The target is a DUF2383 domain-containing protein from a Flavobacteriaceae bacterium.

Target sequence: MIDKNSFIAQLEKLLLHLKNSKLEYLKASDRINSPKLKRHFNLIATERNKFFQEILSLIQSFNISHDDLIIGRFNYDQLLISSIHEIKSSSIKKCIKSDKILLEIYSKIEKIKGSSKTFSAQKNKIKNSLIKNLNFVNVLSDLKKYN

Starting binder sequence: SLTPDEVKEIMLGLVKENENNLEALKKLEKALSDKIEDLIIDTVYGSGEDASKDLTEEEKEANFQFAKALVENFAKVQAIIRKRVKELEAAENS

Co-folded model of the target and the binder:
């Protein structure tokens, strides 16, 4: 019933973009001066890492070696951390773009496997973060006319 | 409780009281900038969950619009302060 190769391919894509989302939130947090907003963005980065570990555990349940995954072949955390130091901090808009990509991947997974509590819960948390970030950017955009 | 317009008028009074005091206006501008940021963050992200879980969606939207009006009024006052600061700085340099 389920095409396992297509499903696993989407999970690998999801791992990549969960890692990227984590790093975009850390980069944005590095530019944020407000302690409240910095803490909020760091919590989202932690959440994205938690989702990454949950999806990785799911992939490993199919007896797929970590070394056979694209993520496992690169020291992805150190490569992306090095890139953060070389690139100016990302904006909240890059976090929004990354989360939109994540939601597209979750939607594709739901078309293949159907709804599950794990994917649905993760998707809803990402959607809530996206909505909040969009509201923040819109409020700031509306204020620019008073400069 | 005060309306956004009433809060704005109170803030404009503080600006007027300090209209010729460059240092006080700069401190007020910074304090207002910090207040605007905190209000936006609290409104958009919340301090966790809604404090009252009995609010309807209409009541939640009204609270959000009230906070947006307050932020907008603070931004208008901040623009007035910045304009006055520039005027005072120009006068010192002439």
């Amino acid at each position: 019933m389920i095409d396992k190769n297509s499903f696993i391919a989407q999970l690998e894509k999801l791992l990549l973009h969960l890692k990227n989302s984590k790093l975009e939130y850390l980069k944005a947090s590095d530019r944020i001066n407000s302690p409240k907003l910095k803490r909020h963005f760091n919590l989202i980065a932690t959440e994205r890492n938690k989702f990454f570990q949950e999806i990785l555990s799911l992939i490993q349940s199919f007896n797929i070696s970590h070394d056979d995954l694209i993520i496992g072949r690169f020291n992805y955390d150190q490569l992306l951390i090095s890139s953060i130091h070389e690139i100016k901090s990302s904006s909240i808009k890059k976090c929004i773009k990354s989360d939109k990509i994540l939601l597209e991947i979750y939607s594709k997974i739901e078309k293949i496997k159907g709804s599950s509590k794990t994917f649905s819960a993760q998707k809803n948390k990402i959607k809530n973060s996206l909505i909040k970030n969009l509201n923040f950017v819109n409020v700031l955009s509306d204020l620019k006319k008073y400069n | 409780s005060l309306t956004p317009d009433e809060v704005k008028e109170i803030m404009l009074g503080l600006v007027k009281e300090n209209e010729n005091n460059l240092e006080a206006l700069k401190k007020l501008e910074k304090a207002l900038s910090d207040k605007i940021e905190d209000l936006i963050i609290d409104t958009v992200y919340g301090s966790g969950e809604d404090a009252s879980k009995d609010l309807t969606e209409e009541e939640k939207e009204a609270n959000f619009q009230f906070a947006k009006a307050l932020v907008e009024n603070f931004a208008k006052v901040q623009a007035i302060i910045r304009k006055r600061v520039k005027e005072l700085e120009a006068a010192e340099n002439s």

All structures and outcomes here were computed rather than measured, with each binding verdict drawn from the interface of a predicted complex.

## Mutant 1: Ile40 to Val, Ala75 to Val

The binder's Ile40, in helix 2, rested against the target's Phe136 and Val139, while its Ala75, in helix 3, met the target's Tyr146. With both swapped for valine, the mutant ranked worse than the starting design, which remained the current lead. The binder could not be placed reliably. Trimming Ile40 may have loosened its hydrophobic fit, or enlarging Ala75 may have crowded the tyrosine, but the paired swaps left the cause open.

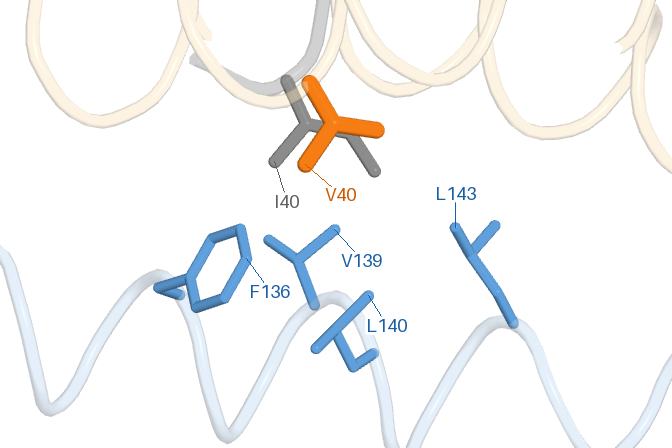
Binder Ile40 to Val beside target Phe136, Val139, Leu140 and Leu143, with the old side chain gray, the new one orange and the target's residues blue. Dashes in these pictures mark polar contacts in a single prediction; only those that persist from model to model count as bonds in the text.

## Mutant 2: Ile41 to Glu

This swap changed the binder's Ile41, a helix 2 residue that lay against the target's Leu37. It was predicted to weaken binding and was dropped. No dependable pose emerged. Glutamate probably suited the site poorly because its charged group prefers water or a polar partner to a leucine surface.

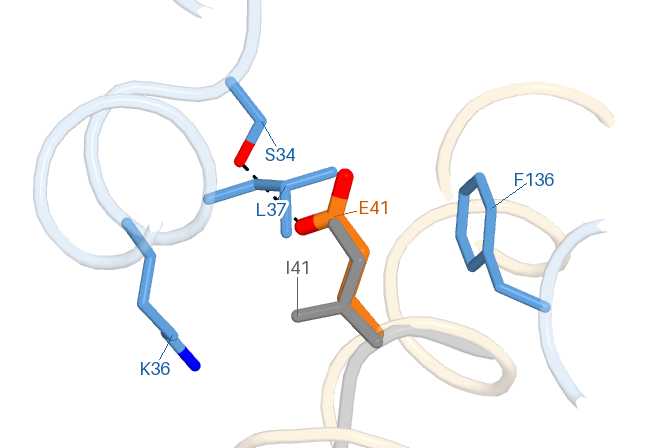
Binder Ile41 to Glu near target Ser34, Lys36, Leu37 and Phe136.

## Mutant 3: Ile36 to Trp, Val71 to Trp

Tryptophan replaced the binder's Ile36 in helix 2, which only grazed the target's Leu143, and its Val71 in helix 3, which sat firmly against that leucine. The mutant came out far behind in the prediction, so the starting design was kept. Its position on the target was uncertain. Two large rings aimed at the same spot may have held the helices away from the surface, though either could have been responsible alone.

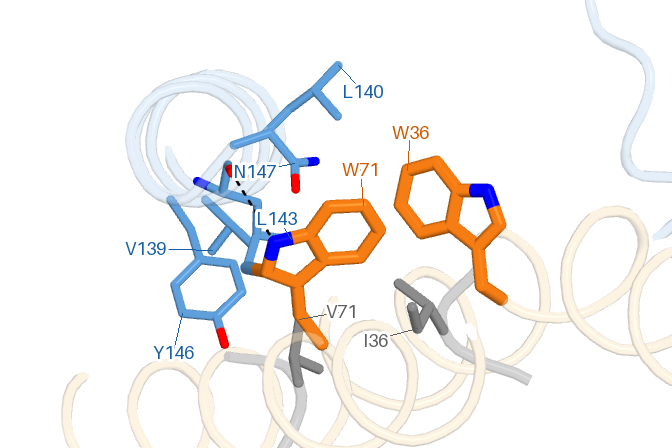
Binder Ile36 to Trp and Val71 to Trp near target Val139, Leu140, Leu143, Tyr146 and Asn147.

## Mutant 4: Tyr45 to Phe, Glu72 to Lys

The binder's Tyr45, in helix 2, nestled among the target's Leu37, His40, Phe41, Lys132 and Phe136 and hydrogen-bonded to its Asn133. In helix 3, the binder's Glu72 leaned on the target's Tyr146 and hydrogen-bonded to it. Swapping them for phenylalanine and lysine made the modelled interaction much weaker, and neither swap was retained.

There was no trustworthy pose to inspect. Phenylalanine keeps the ring but lacks the hydroxyl, and lysine reverses the glutamate's charge, so the loss of either hydrogen bond could have contributed.

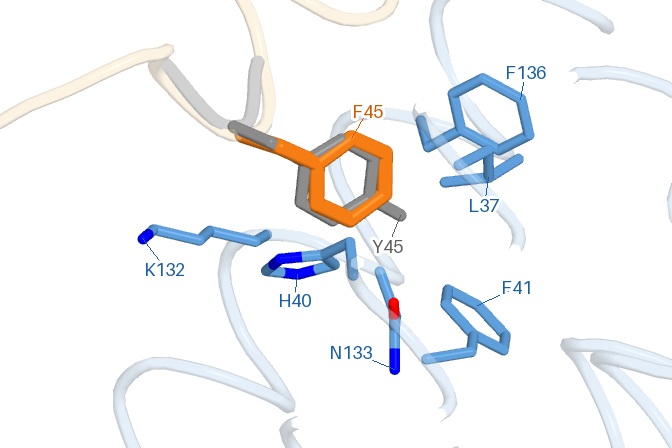
Binder Tyr45 to Phe among target Leu37, His40, Phe41, Lys132, Asn133 and Phe136.

## Mutant 5: Phe64 to Leu, Ala75 to Phe

Both swaps fell in the binder's helix 3, where Phe64 brushed the target's Asn135 and Ala75 touched the target's Tyr146. The mutant ranked far worse and was discarded. The prediction did not settle on a binding arrangement. A phenyl ring may have been too large for the space at position 75, but the loss of the ring at position 64 could also have mattered.

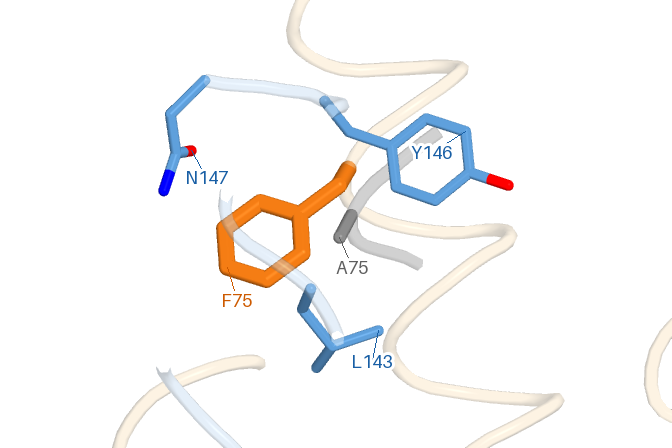
Binder Ala75 to Phe near target Leu143, Tyr146 and Asn147.

## Mutant 6: Ala51 to Ser, Lys60 to Leu

Neither the binder's Ala51, in the loop between helices 2 and 3, nor its Lys60, in helix 3, had a consistent contact with the target. With serine and leucine in their places, the design was predicted to bind much more tightly and became the current lead.

The binder shifted on the target. Leu60 settled against the target's Ile131 and Lys132, and the binder's Ser51 and Lys53 made backbone hydrogen bonds to that lysine. The binder's Ile41 also reached the target's Phe136, and its Asp42 drew against the target's Lys36. In exchange, the binder's Glu72 left the target's Tyr146 and its Val44 left the target's Asn135.

Leucine plausibly helped by covering the isoleucine and the hydrocarbon stem of the target's lysine while removing a nearby like charge. Serine may have helped shape the loop, and the credit could not be divided between them.

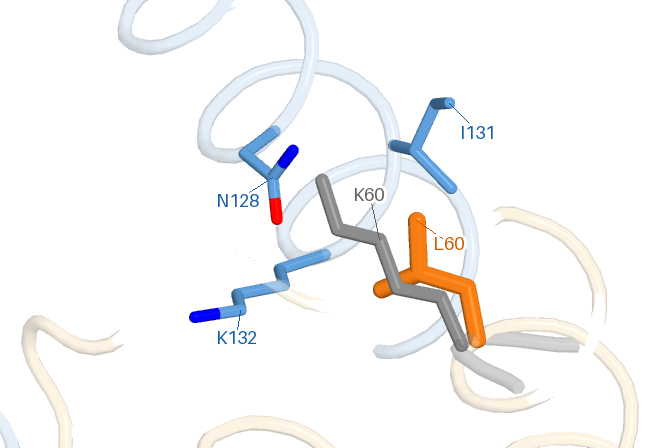
Binder Lys60 to Leu near target Asn128, Ile131 and Lys132, with the old binder laid onto the new pose.

## Mutant 7: Ala75 to Val

The binder's Ala75, still against the target's Tyr146, was this time swapped for valine alone. Predicted binding was essentially unchanged, and the current lead kept its alanine. Val75 touched the same tyrosine, while the binder's Val71 lost contact with it, so the extra bulk apparently just redistributed the packing. This tolerance pointed toward Ile40 to Val as the trouble in mutant 1, although the background and pose had since changed.

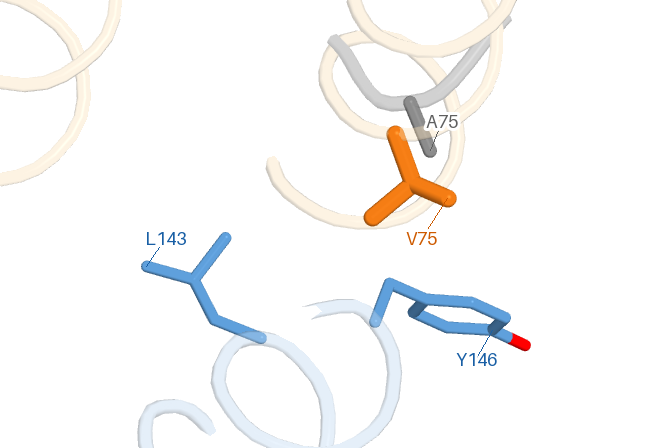
Binder Ala75 to Val beside target Leu143 and Tyr146.

## Mutant 8: Leu55 to Asp, Glu57 to Tyr

In the binder's loop, Leu55 lay against the target's Lys132 and made a backbone hydrogen bond to its Asn128. The binder's Glu57, in helix 3, formed a salt bridge with the target's Lys127. The double mutant ranked about level with the current lead and was not adopted.

Asp55 preserved the backbone bond and formed a salt bridge with the target's Lys132, while Tyr57 found no lasting partner. The binder's Gly46 gained a backbone hydrogen bond to the target's His40. However, the binder's Ser51 and Lys53 lost theirs to Lys132, and its Asp54 came away from Asn128. Gains and losses seemed to cancel.

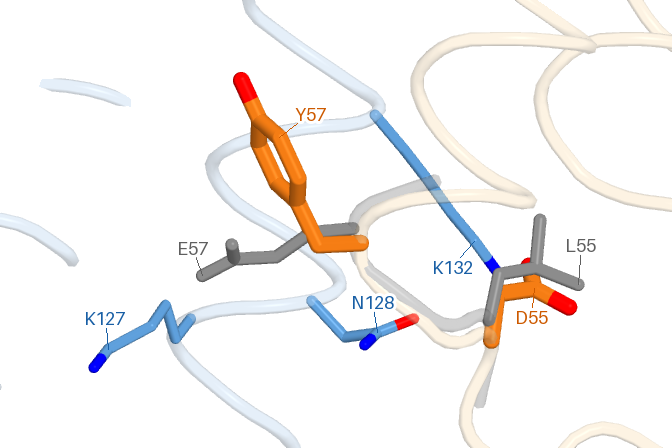
Binder Leu55 to Asp and Glu57 to Tyr near target Lys127, Asn128 and Lys132.

## Mutant 9: Val44 to Glu

Glutamate replaced the binder's Val44, which sat in helix 2 against the target's Lys132 and Phe136. The modelled interaction got much weaker, and the valine stayed. No reliable placement was found. Although a lysine was nearby to pair with, pressing a charged group against the phenylalanine probably cost more than a salt bridge could repay.

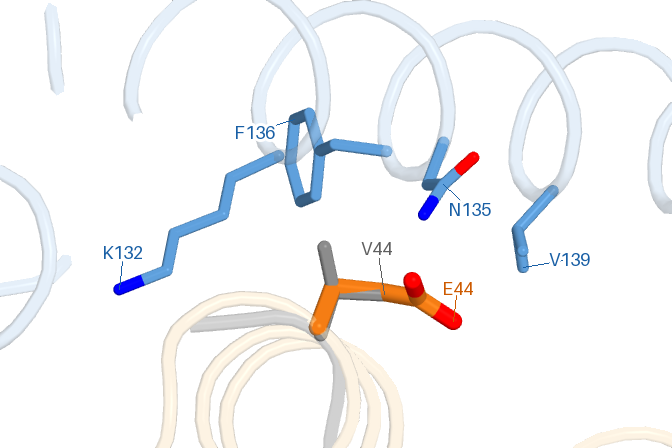
Binder Val44 to Glu near target Lys132, Asn135, Phe136 and Val139.

## Mutant 10: Ser52 to Leu

The binder's Ser52, in the loop, had only a glancing contact with the target's Lys125. Swapping it for leucine put the mutant ahead in the prediction, and it became the current lead, carrying Ser51 and Leu60 with it.

Leu52 reached the target's Leu43 and made a backbone hydrogen bond to its Lys125, while the binder's Asp54 lost its contact with the target's Asn128. The leucine likely gave the loop a hydrophobic foothold that serine was too short and polar to provide.

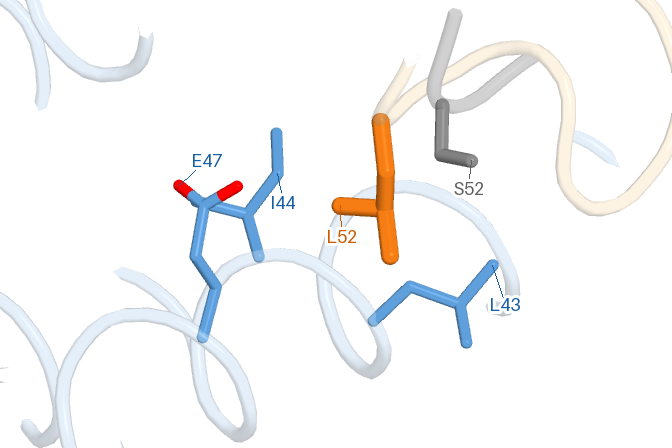
Binder Ser52 to Leu near target Leu43, Ile44 and Glu47.

## Mutant 11: Asp38 to Glu, Gly48 to Tyr

The binder's Asp38, in helix 2, skimmed the target's Ser34 and Lys36, and its loop residue Gly48 made a backbone hydrogen bond to the target's Arg39. With glutamate and tyrosine there, the mutant was predicted to bind far more weakly and was set aside.

The binder moved, leaving Glu38 without a regular partner and Tyr48 against the target's Lys132. The binder's Leu52 lost the target's Leu43 and Lys125, and its Ile41 lost the target's Phe136. New contacts from the binder's Val44 to the target's Asn135 and from its Lys76 to the target's Tyr146 did not compensate. Glycine allows backbone shapes that tyrosine disfavors, so the loop may have been distorted, though that swap was not tested alone.

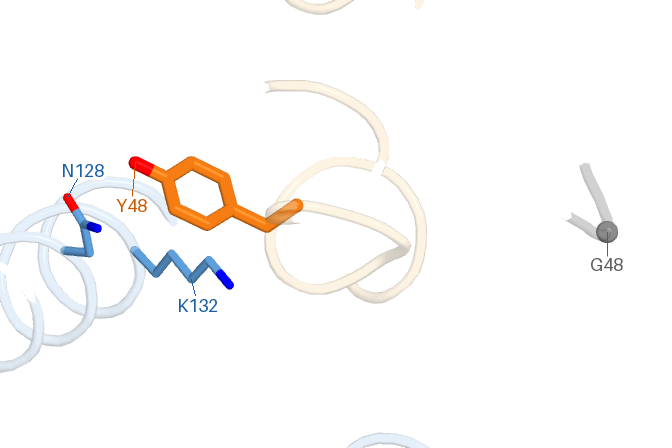
Binder Gly48 to Tyr near target Asn128 and Lys132, with the old binder laid onto the new pose.

## Mutant 12: Lys8 to Tyr

This swap altered the binder's Lys8, a helix 1 residue with no persistent target contact. The ranking hardly moved, and the current lead was kept. Tyr8 did not engage the target either, presumably because the position lay too far from the interface.

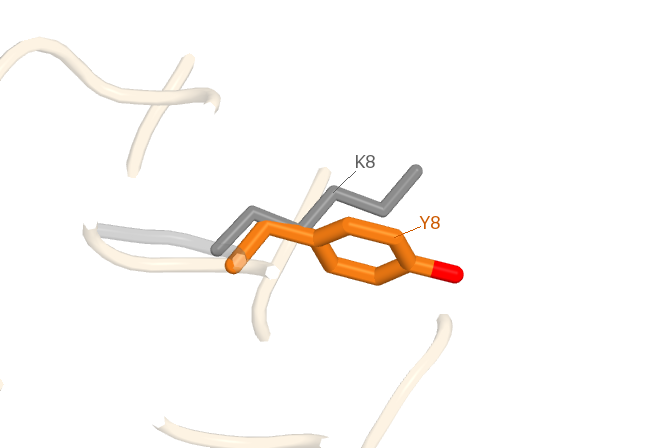
Binder Lys8 to Tyr, with no target residue close enough to be drawn.

## Mutant 13: Tyr45 to Asp

The binder's Tyr45 was now surrounded by the target's Leu37, His40, Lys132, Asn133 and Phe136, and still hydrogen-bonded to Asn133. Swapping it for aspartate was predicted to weaken binding sharply, so tyrosine remained. The complex could not be modelled with confidence. A short, charged side chain probably left this largely hydrophobic pocket unfilled and fell short of the asparagine.

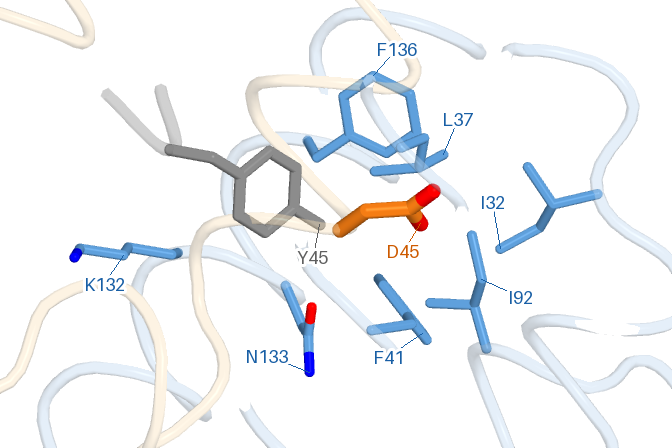
Binder Tyr45 to Asp near target Leu37, Phe41, Lys132, Asn133 and Phe136, with the mutant laid onto the earlier design's pose.

## Mutant 14: Leu55 to Glu, Phe74 to Met

The binder's loop residue Leu55 still touched the target's Lys132 and made its backbone bond to the target's Asn128. In helix 3, the binder's Phe74 rested on the target's Leu143. This pair of swaps ranked worse and was not carried forward.

Glu55 kept the backbone bond and made a salt bridge with Lys132, and the binder's Lys68 gained one with the target's Asp142. Met74, however, had no stable contact. Since an acid at position 55 had been tolerated in mutant 8, losing the ring against Leu143 was the likelier cause, though neither swap was isolated.

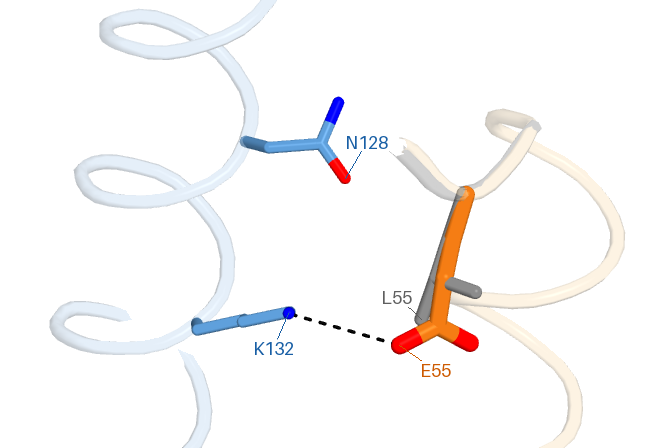
Binder Leu55 to Glu near target Asn128 and Lys132.

## Mutant 15: Leu52 to Met

Methionine replaced the binder's Leu52, the loop residue that lay against the target's Leu43 and made a backbone hydrogen bond to its Lys125. In the prediction, the mutant fell far behind the current lead, and the swap was rejected.

Met52 held neither contact, and the pose shifted. The binder's Ile41, Tyr45 and Asp54 lost their packing against the target's Phe136, Asn133 and Lys125, respectively. As in mutant 11, the binder's Val44 and Lys76 picked up the target's Asn135 and Tyr146. Leucine's branched shape may have seated the loop better than flexible methionine, but the contacts did not fully explain so large a drop.

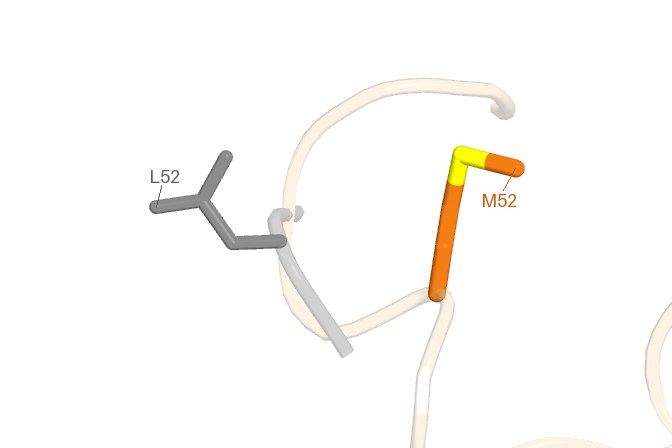
Binder Leu52 to Met, with the old binder laid onto the new pose and no target residue close enough to be drawn.

## The best design and what the predictions favor

Mutant 10 was the best design overall, combining Ala51 to Ser, Ser52 to Leu and Lys60 to Leu. It ranked far better than the starting design, and its interface was predicted with confidence.

Final binder sequence: SLTPDEVKEIMLGLVKENENNLEALKKLEKALSDKIEDLIIDTVYGSGEDSLKDLTEEELEANFQFAKALVENFAKVQAIIRKRVKELEAAENS

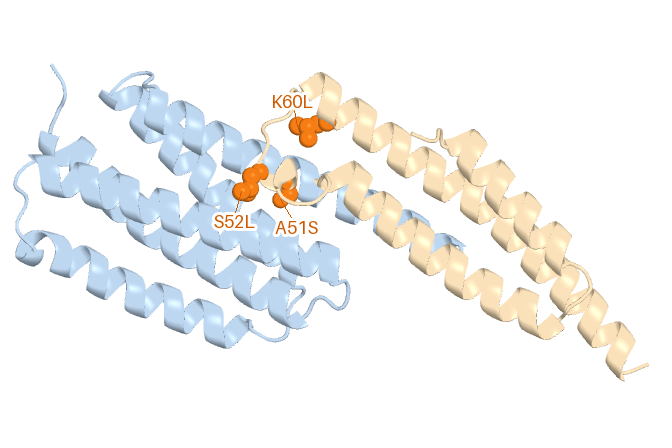
The whole final complex, with the target pale blue, the binder pale orange and the side chains that differ from the start shown as orange spheres.

In helix 2, the predictions favored hydrophobic binder residues at positions 40, 41 and 44, covering the target's Leu37, Phe136 and Val139. Beside them, the binder's Tyr45 supplied both a ring for the pocket and a hydrogen bond to the target's Asn133, and its Asp42 paired with the target's Lys36.

In the loop and helix 3, they favored leucine at binder position 52, against the target's Leu43, and leucine at position 60, against its Ile131 and Lys132, the latter introduced together with Ser51. In the final model, the binder's Gly46 and Ser51 hydrogen-bonded to the target's His40, its Gly48 did so to Arg39, and its Asp54 and Glu57 paired with the target's Lys125 and Lys127. Further along, the binder's Phe64, Ala67, Val71, Phe74 and Ala75 covered the target's surface from Asn135 to Tyr146, with alanine or valine serving about equally at position 75.

The clearest things to avoid, by these predictions, were acids at binder positions 41, 44 and 45 and methionine at 52. Paired swaps also cast doubt on large rings at 36, 48, 71 and 75 and on giving up Phe74. Mutants that gained salt bridges ranked no better, whereas both predicted improvements added a leucine beside an unused hydrophobic part of the target.